Designing a minibinder against a DUF7832 protein

A tyrosine stands out among the acidic side chains at this site on the target, a DUF7832 domain-containing protein from Rhodopirellula islandica. Every structure and binding outcome here is a prediction from a modelled interface, not a measurement.

The target sequence is: MKYFDVSWCESEDEMDEQARLFGTILAWAANNQHLSADCVEDNPDVLERVRSRSMDSGMFFADIAYALCDGKICDHDFTDAAQEFMSHYIDKNLKQFADDFYGVRGQELPADDSWDAYDRLAAVFDQRFSDWQAHS

The starting binder, 71 residues long, is: RRRKRLEDYLEEAMEEIESADPEEAADKFRKILRFLKVLKRRLRASGEDPDFIQEAIEEFEEFFEELLEER

Backbone model:
Amino acid sequence: MKYFDVSWCESEDEMDEQARLFGTILAWAANNQHLSADCVEDNPDVLERVRSRSMDSGMFFADIAYALCDGKICDHDFTDAAQEFMSHYIDKNLKQFADDFYGVRGQELPADDSWDAYDRLAAVFDQRFSDWQAHS
Amino acid sequence: RRRKRLEDYLEEAMEEIESADPEEAADKFRKILRFLKVLKRRLRASGEDPDFIQEAIEEFEEFFEELLEER
Repeated sequence: MKYFDVSWCESEDEMDEQARLFGTILAWAANNQHLSADCVEDNPDVLERVRSRSMDSGMFFADIAYALCDGKICDHDFTDAAQEFMSHYIDKNLKQFADDFYGVRGQELPADDSWDAYDRLAAVFDQRFSDWQAHS
Repeated sequence: RRRKRLEDYLEEAMEEIESADPEEAADKFRKILRFLKVLKRRLRASGEDPDFIQEAIEEFEEFFEELLEER
């Protein structure tokens, strides 16, 4: 199953913004051991940037998505356990996921990525994951 | 490893383009080519060598030219 493909986007700006959206939850997945073993093993430099909280670009989380996943994000990028949550949250309830993302970021910016914004989003993602576990 | 993942993506994309009608094939080709050019630009800006991306662009363009000649 694919959650994102660059060929679904009508413009470069849409592609980059979608990559930023998914890249943010990919960084959260990295920090919470939800990336598959293959994804972790294949991407040591990218994951070190996430762990060390590098911020070398205003579109940092788009760069993370492109580096981890290239042209698509799919269930193979996550652990088996996390795949059910990702299917629920970033596919079947994509509107909620997008509302969560833009509810945190869109009120402050048209802006560059930041680890402060990430931390606020990660708290939302933590809650969504916890709620999922309680009801699944 | 990153080179292999990109190659796997492009192989899948080429199969989908070959099986699509001409308008869908051209649209998908354009959008994936756009992605490759963005990726090349971002790698260069980060100080990384984009040569493997340029090779992928050239291979993908050759693929599509050959497809058009067959149709």

That tyrosine is target Y66, and the binder's second helix lays F35 and R42 against it, while the first helix runs past target D70 and K72. Each candidate carries one or more substitutions in the binder and is compared with the incumbent, the best design so far.

Candidate 1 is R to I at position 34, and the modelled interface is much less stable. Binder R34, on the second helix, hydrogen bonds to the backbone of target V6 and C9 and rests against S11 and E12. Isoleucine touches target E12 and M15, but its side chain cannot donate hydrogen bonds, which probably accounts for much of the loss.

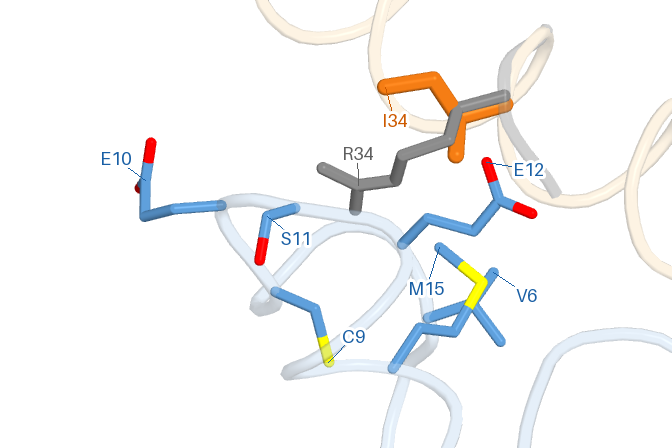
R to I at position 34, with the old side chain gray, the new one orange, and target residues including V6, C9, E12 and M15 blue. In every panel, a dashed line is a polar contact in that particular model; only those that persist from model to model count as bonds in the text.

For candidate 2, F to K at position 35, the model expects binding to fall sharply. The binder's phenylalanine sits among target V6, M15, Y66, D70 and G71. The lysine variant cannot be placed reliably, but a flexible, charged chain seems a poor replacement for a ring on this partly nonpolar patch.

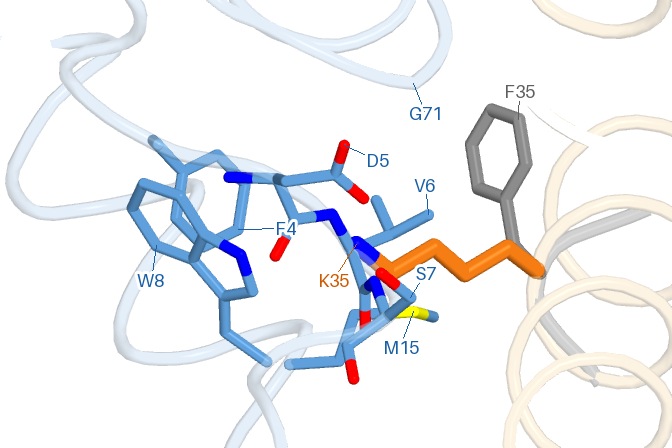
F to K at position 35, overlaid on the incumbent's pose near target V6, M15 and G71.

If the binder is given F to T at position 35 and R to K at position 42, as in candidate 3, it is predicted to bind far worse. Binder R42 normally pairs with target D16 and D63 and leans on Y66. Both replacements are smaller, but with no dependable pose, their shares of the damage are unclear.

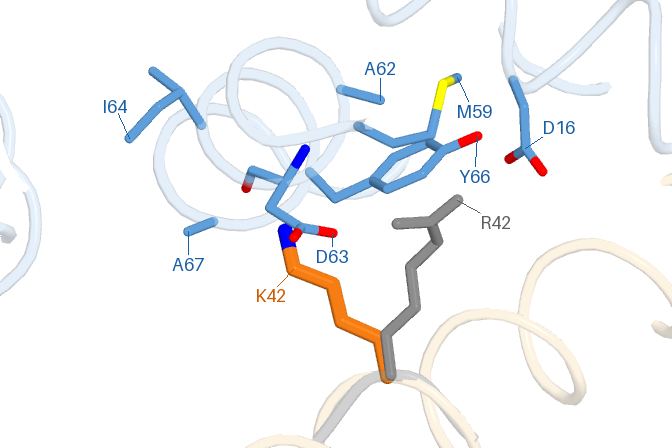
R to K at position 42, overlaid on the incumbent's pose near target D16, D63 and Y66.

Candidate 4 is E to M at position 48, and the predicted interface is less stable. This loop glutamate only grazes target R49, and methionine finds no lasting partner. Losing a negative charge near that arginine may matter, and contacts shift elsewhere, but neither clearly explains the result.

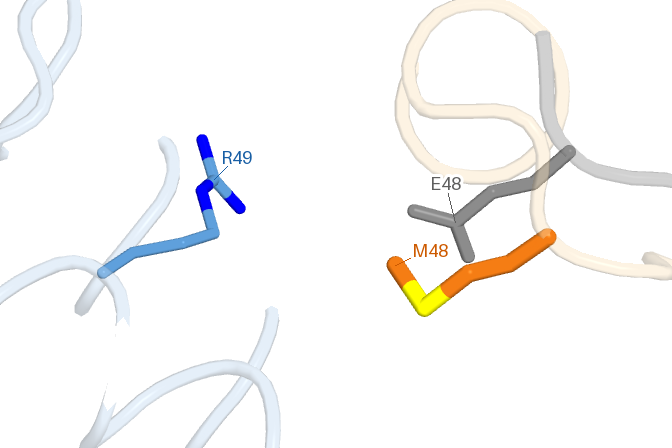
E to M at position 48, shown with target R49.

For candidate 5, R to V at position 34 with R to K at position 41, binding is expected to fall steeply. Lysine preserves the salt bridge from position 41 to target E12. Valine touches only E12 and gives up the bonds to the target backbone, making it the likelier cause, though it is not tested alone.

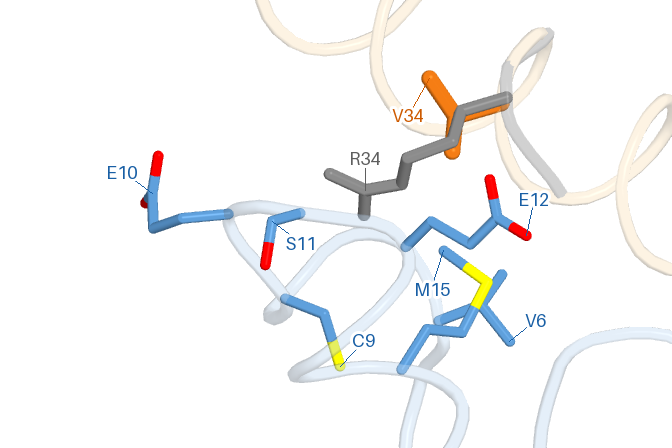
R to V at position 34, with target V6, C9 and E12.

Given R to M at position 34, candidate 6 is predicted to bind worse. Methionine lies along target S11, E12 and M15, and binder R30 picks up a salt bridge to target E10, but the bonds to the V6 and C9 backbone are gone. A long, unbranched chain may mimic arginine's stem, which would explain a milder loss than with isoleucine.

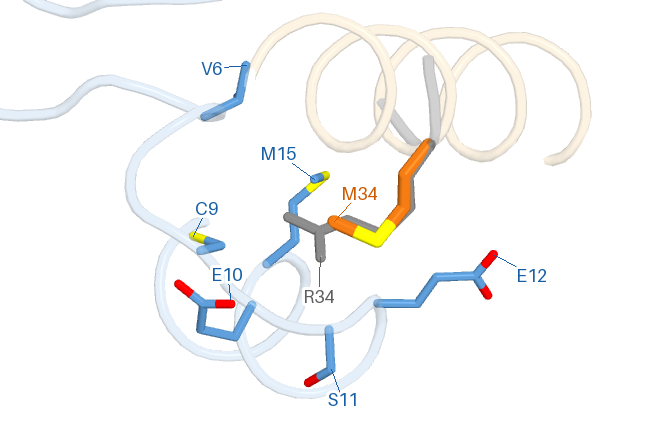
R to M at position 34, with target S11, E12 and M15.

Candidate 7 is Y to L at position 9, and the computed interface is far less stable. From the first helix, the tyrosine hydrogen bonds to target D5 and also contacts V6, G71 and K72. The variant has no trustworthy pose; leucine lacks both the hydroxyl and the flat ring, and either could matter.

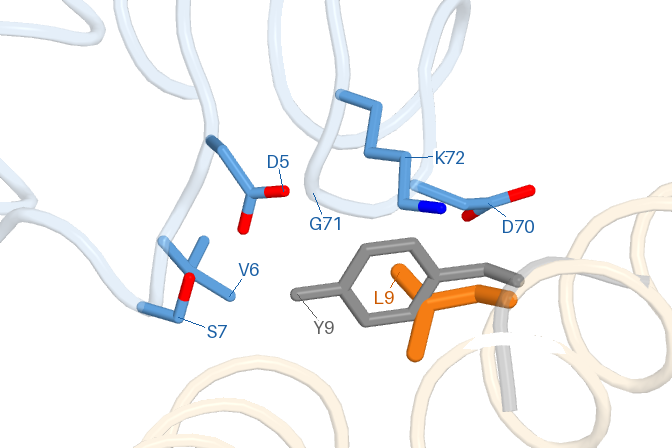
Y to L at position 9, with target D5, V6, G71 and K72.

For candidate 8, L to G at position 6, the model expects a large drop in binding. The leucine rests against target D70, and without it the binder's placement becomes uncertain. That modest contact may not be the whole story, since glycine also tends to destabilize helices.

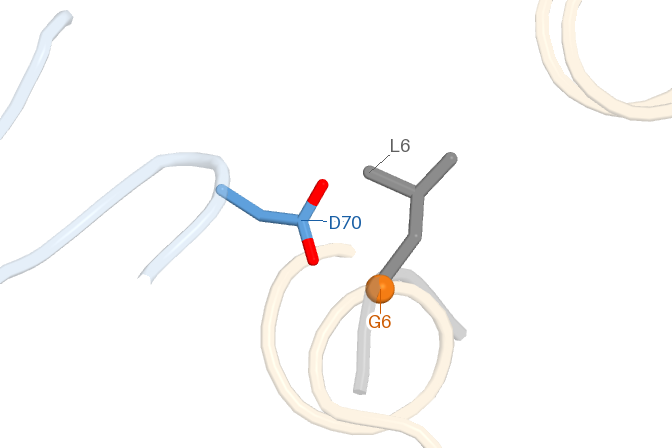
L to G at position 6, overlaid on the incumbent's pose beside target D70.

With R to Y at position 34, candidate 9 is predicted to bind much worse. Tyrosine contacts target E12 and M15 and hydrogen bonds to D16, but the bonds to the V6 and C9 backbone vanish, and binder K31 loses its salt bridge to target E10. A hydrogen bond to a different partner apparently does not compensate.

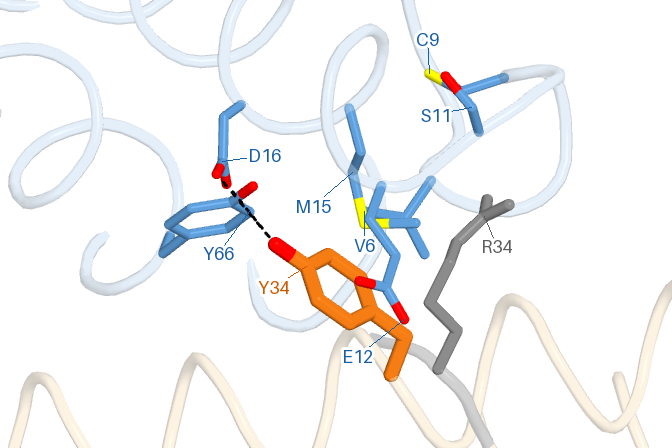
R to Y at position 34, with target V6, C9, M15 and D16.

Candidate 10 is R to M at position 5, and the modelled interface is less stable. This first-helix arginine bonds to the backbone of target C69 and K72 and pairs with D77. Methionine keeps only the packing against C69, suggesting that arginine's charged tip contributes beyond simply filling space.

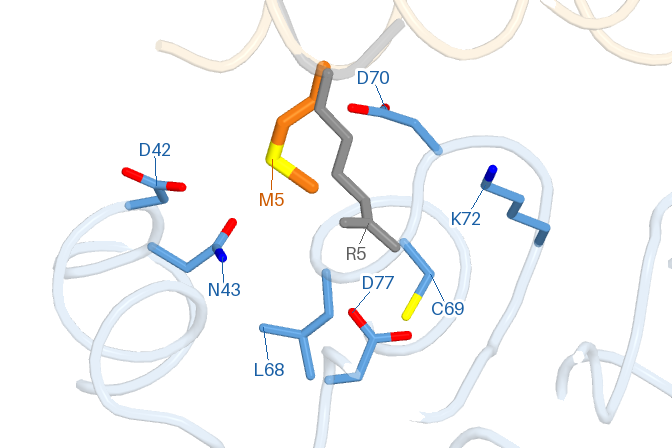
R to M at position 5, with target C69, K72 and D77.

For candidate 11, E to N at position 16 with R to T at position 34, predicted binding falls a long way. Binder E16 merely brushes target K2, whereas R34 grips the target backbone. No reliable pose emerges. Earlier results point toward position 34, but an effect from position 16 cannot be excluded.

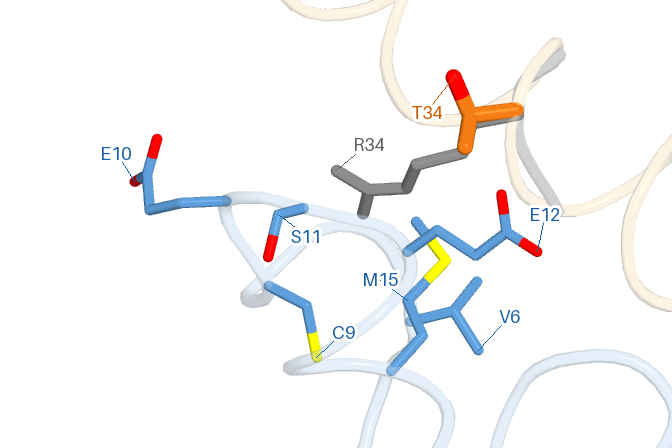
R to T at position 34, with target V6, C9 and E12.

If the binder takes K to M at position 31, as in candidate 12, it is expected to bind far worse. The lysine lies against target S7 and forms a salt bridge with E10. Methionine is similar in size, so the missing charged group is a reasonable suspect, although the variant's contacts cannot be assigned.

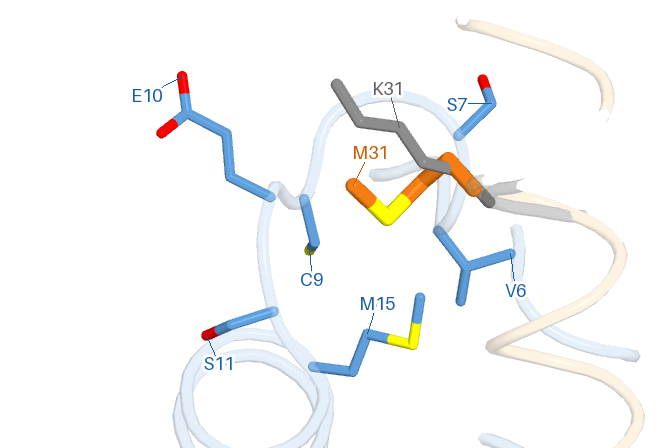
K to M at position 31, with target S7 and E10.

Candidate 13 is S to Q at position 46, and the predicted interface is more stable. Serine, near the end of the second helix, has no consistent contact with the target. Glutamine hydrogen bonds to target R49 and D63, probably because it reaches farther and its amide can both accept and donate. This becomes the incumbent, replacing the starting design.

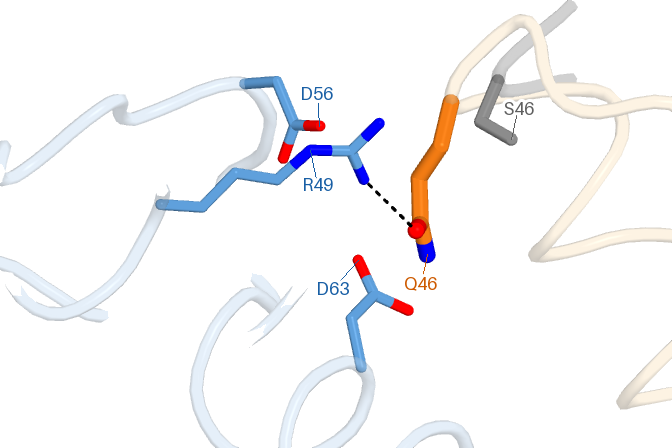
S to Q at position 46, with target R49, D56 and D63.

For candidate 14, F to N at position 35 with E to Y at position 48, the model expects binding to fall heavily. In the new incumbent, binder E48 forms a salt bridge with target R49. The candidate removes that charge along with the ring that meets target V6, M15 and Y66. Its pose is unresolved, and either substitution could contribute.

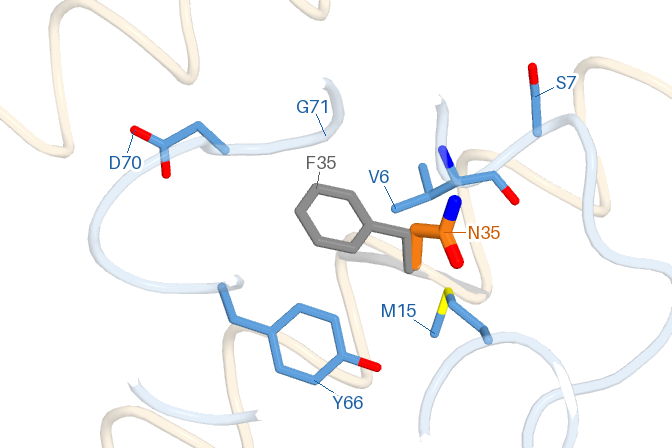
F to N at position 35, overlaid on the incumbent's pose near target V6, M15 and Y66.

Given R to M at position 34 and Q to R at position 46, candidate 15 is predicted to bind worse. Methionine again forfeits the bonds to the target backbone. Binder R46 trades glutamine's hydrogen bonds for a salt bridge with target D63, but brings positive charge close to target R49. Since the methionine is unfavorable alone, arginine's own effect remains uncertain.

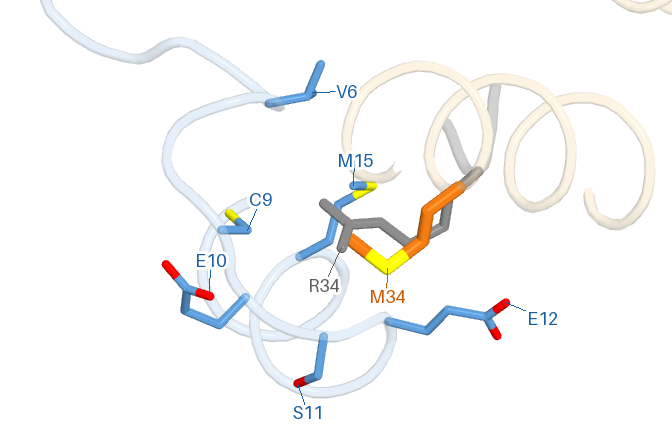
R to M at position 34, with target V6, C9, S11 and M15.

Candidate 16 combines R to S at position 1 with K to R at position 31, and the modelled interface is more stable. Binder R1 hardly reaches target D42 in the incumbent, while S1 bonds to it through the binder's backbone. Binder R31 stays against target S7 and E10, exchanging lysine's salt bridge for hydrogen bonds to the S7 and C9 backbone. Either substitution may supply the gain, and both are kept.

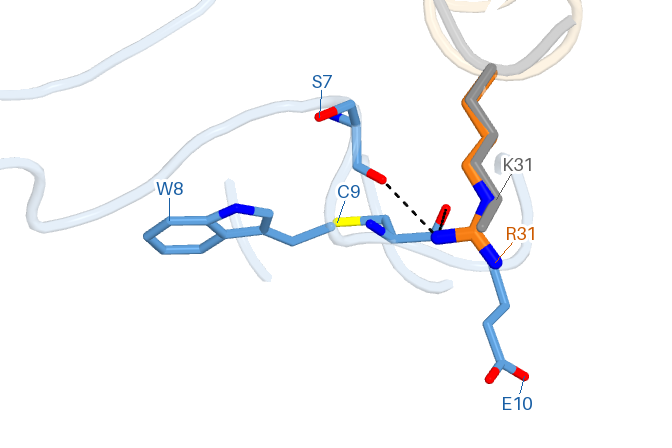
K to R at position 31, with target S7, W8, C9 and E10.

The best design overall is candidate 16, which carries R to S at position 1, K to R at position 31 and S to Q at position 46. It is predicted to bind better than the start, with a confidently modelled interface.

Its sequence is: SRRKRLEDYLEEAMEEIESADPEEAADKFRRILRFLKVLKRRLRAQGEDPDFIQEAIEEFEEFFEELLEER

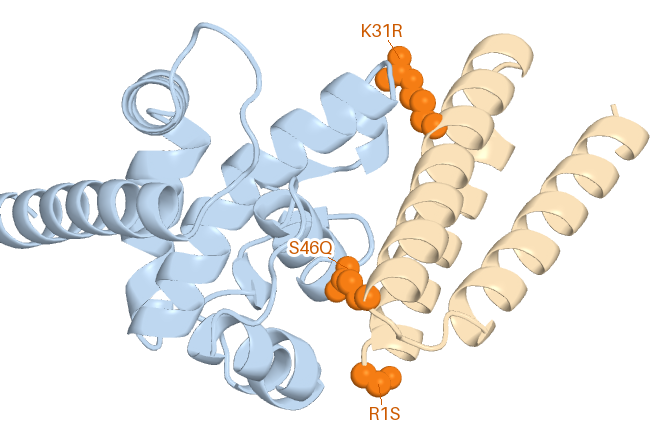
The final complex, with the target pale blue, the binder pale orange and the side chains that differ from the start as orange spheres.

For this target, the predictions favor aromatic residues surrounded by long polar side chains. Keep binder F35 against target V6, M15 and Y66, binder Y9 within reach of target D5, and leucine rather than glycine at position 6. Arginine is preferred at position 34, apparently because it bonds to the target backbone, and at position 5, near target D77. Position 31 suits a basic residue, with arginine favored in combination with serine at position 1. Binder R41 and R42 also pair with target acids, though neither is varied alone.

Around target R49, the predictions favor glutamine at binder position 46 and glutamate at 48, so an acidic target does not necessarily want positive charge everywhere. They argue against replacing the aromatics with smaller or charged residues, and against trading the charged groups at binder positions 5, 31 and 34 for nonpolar packing.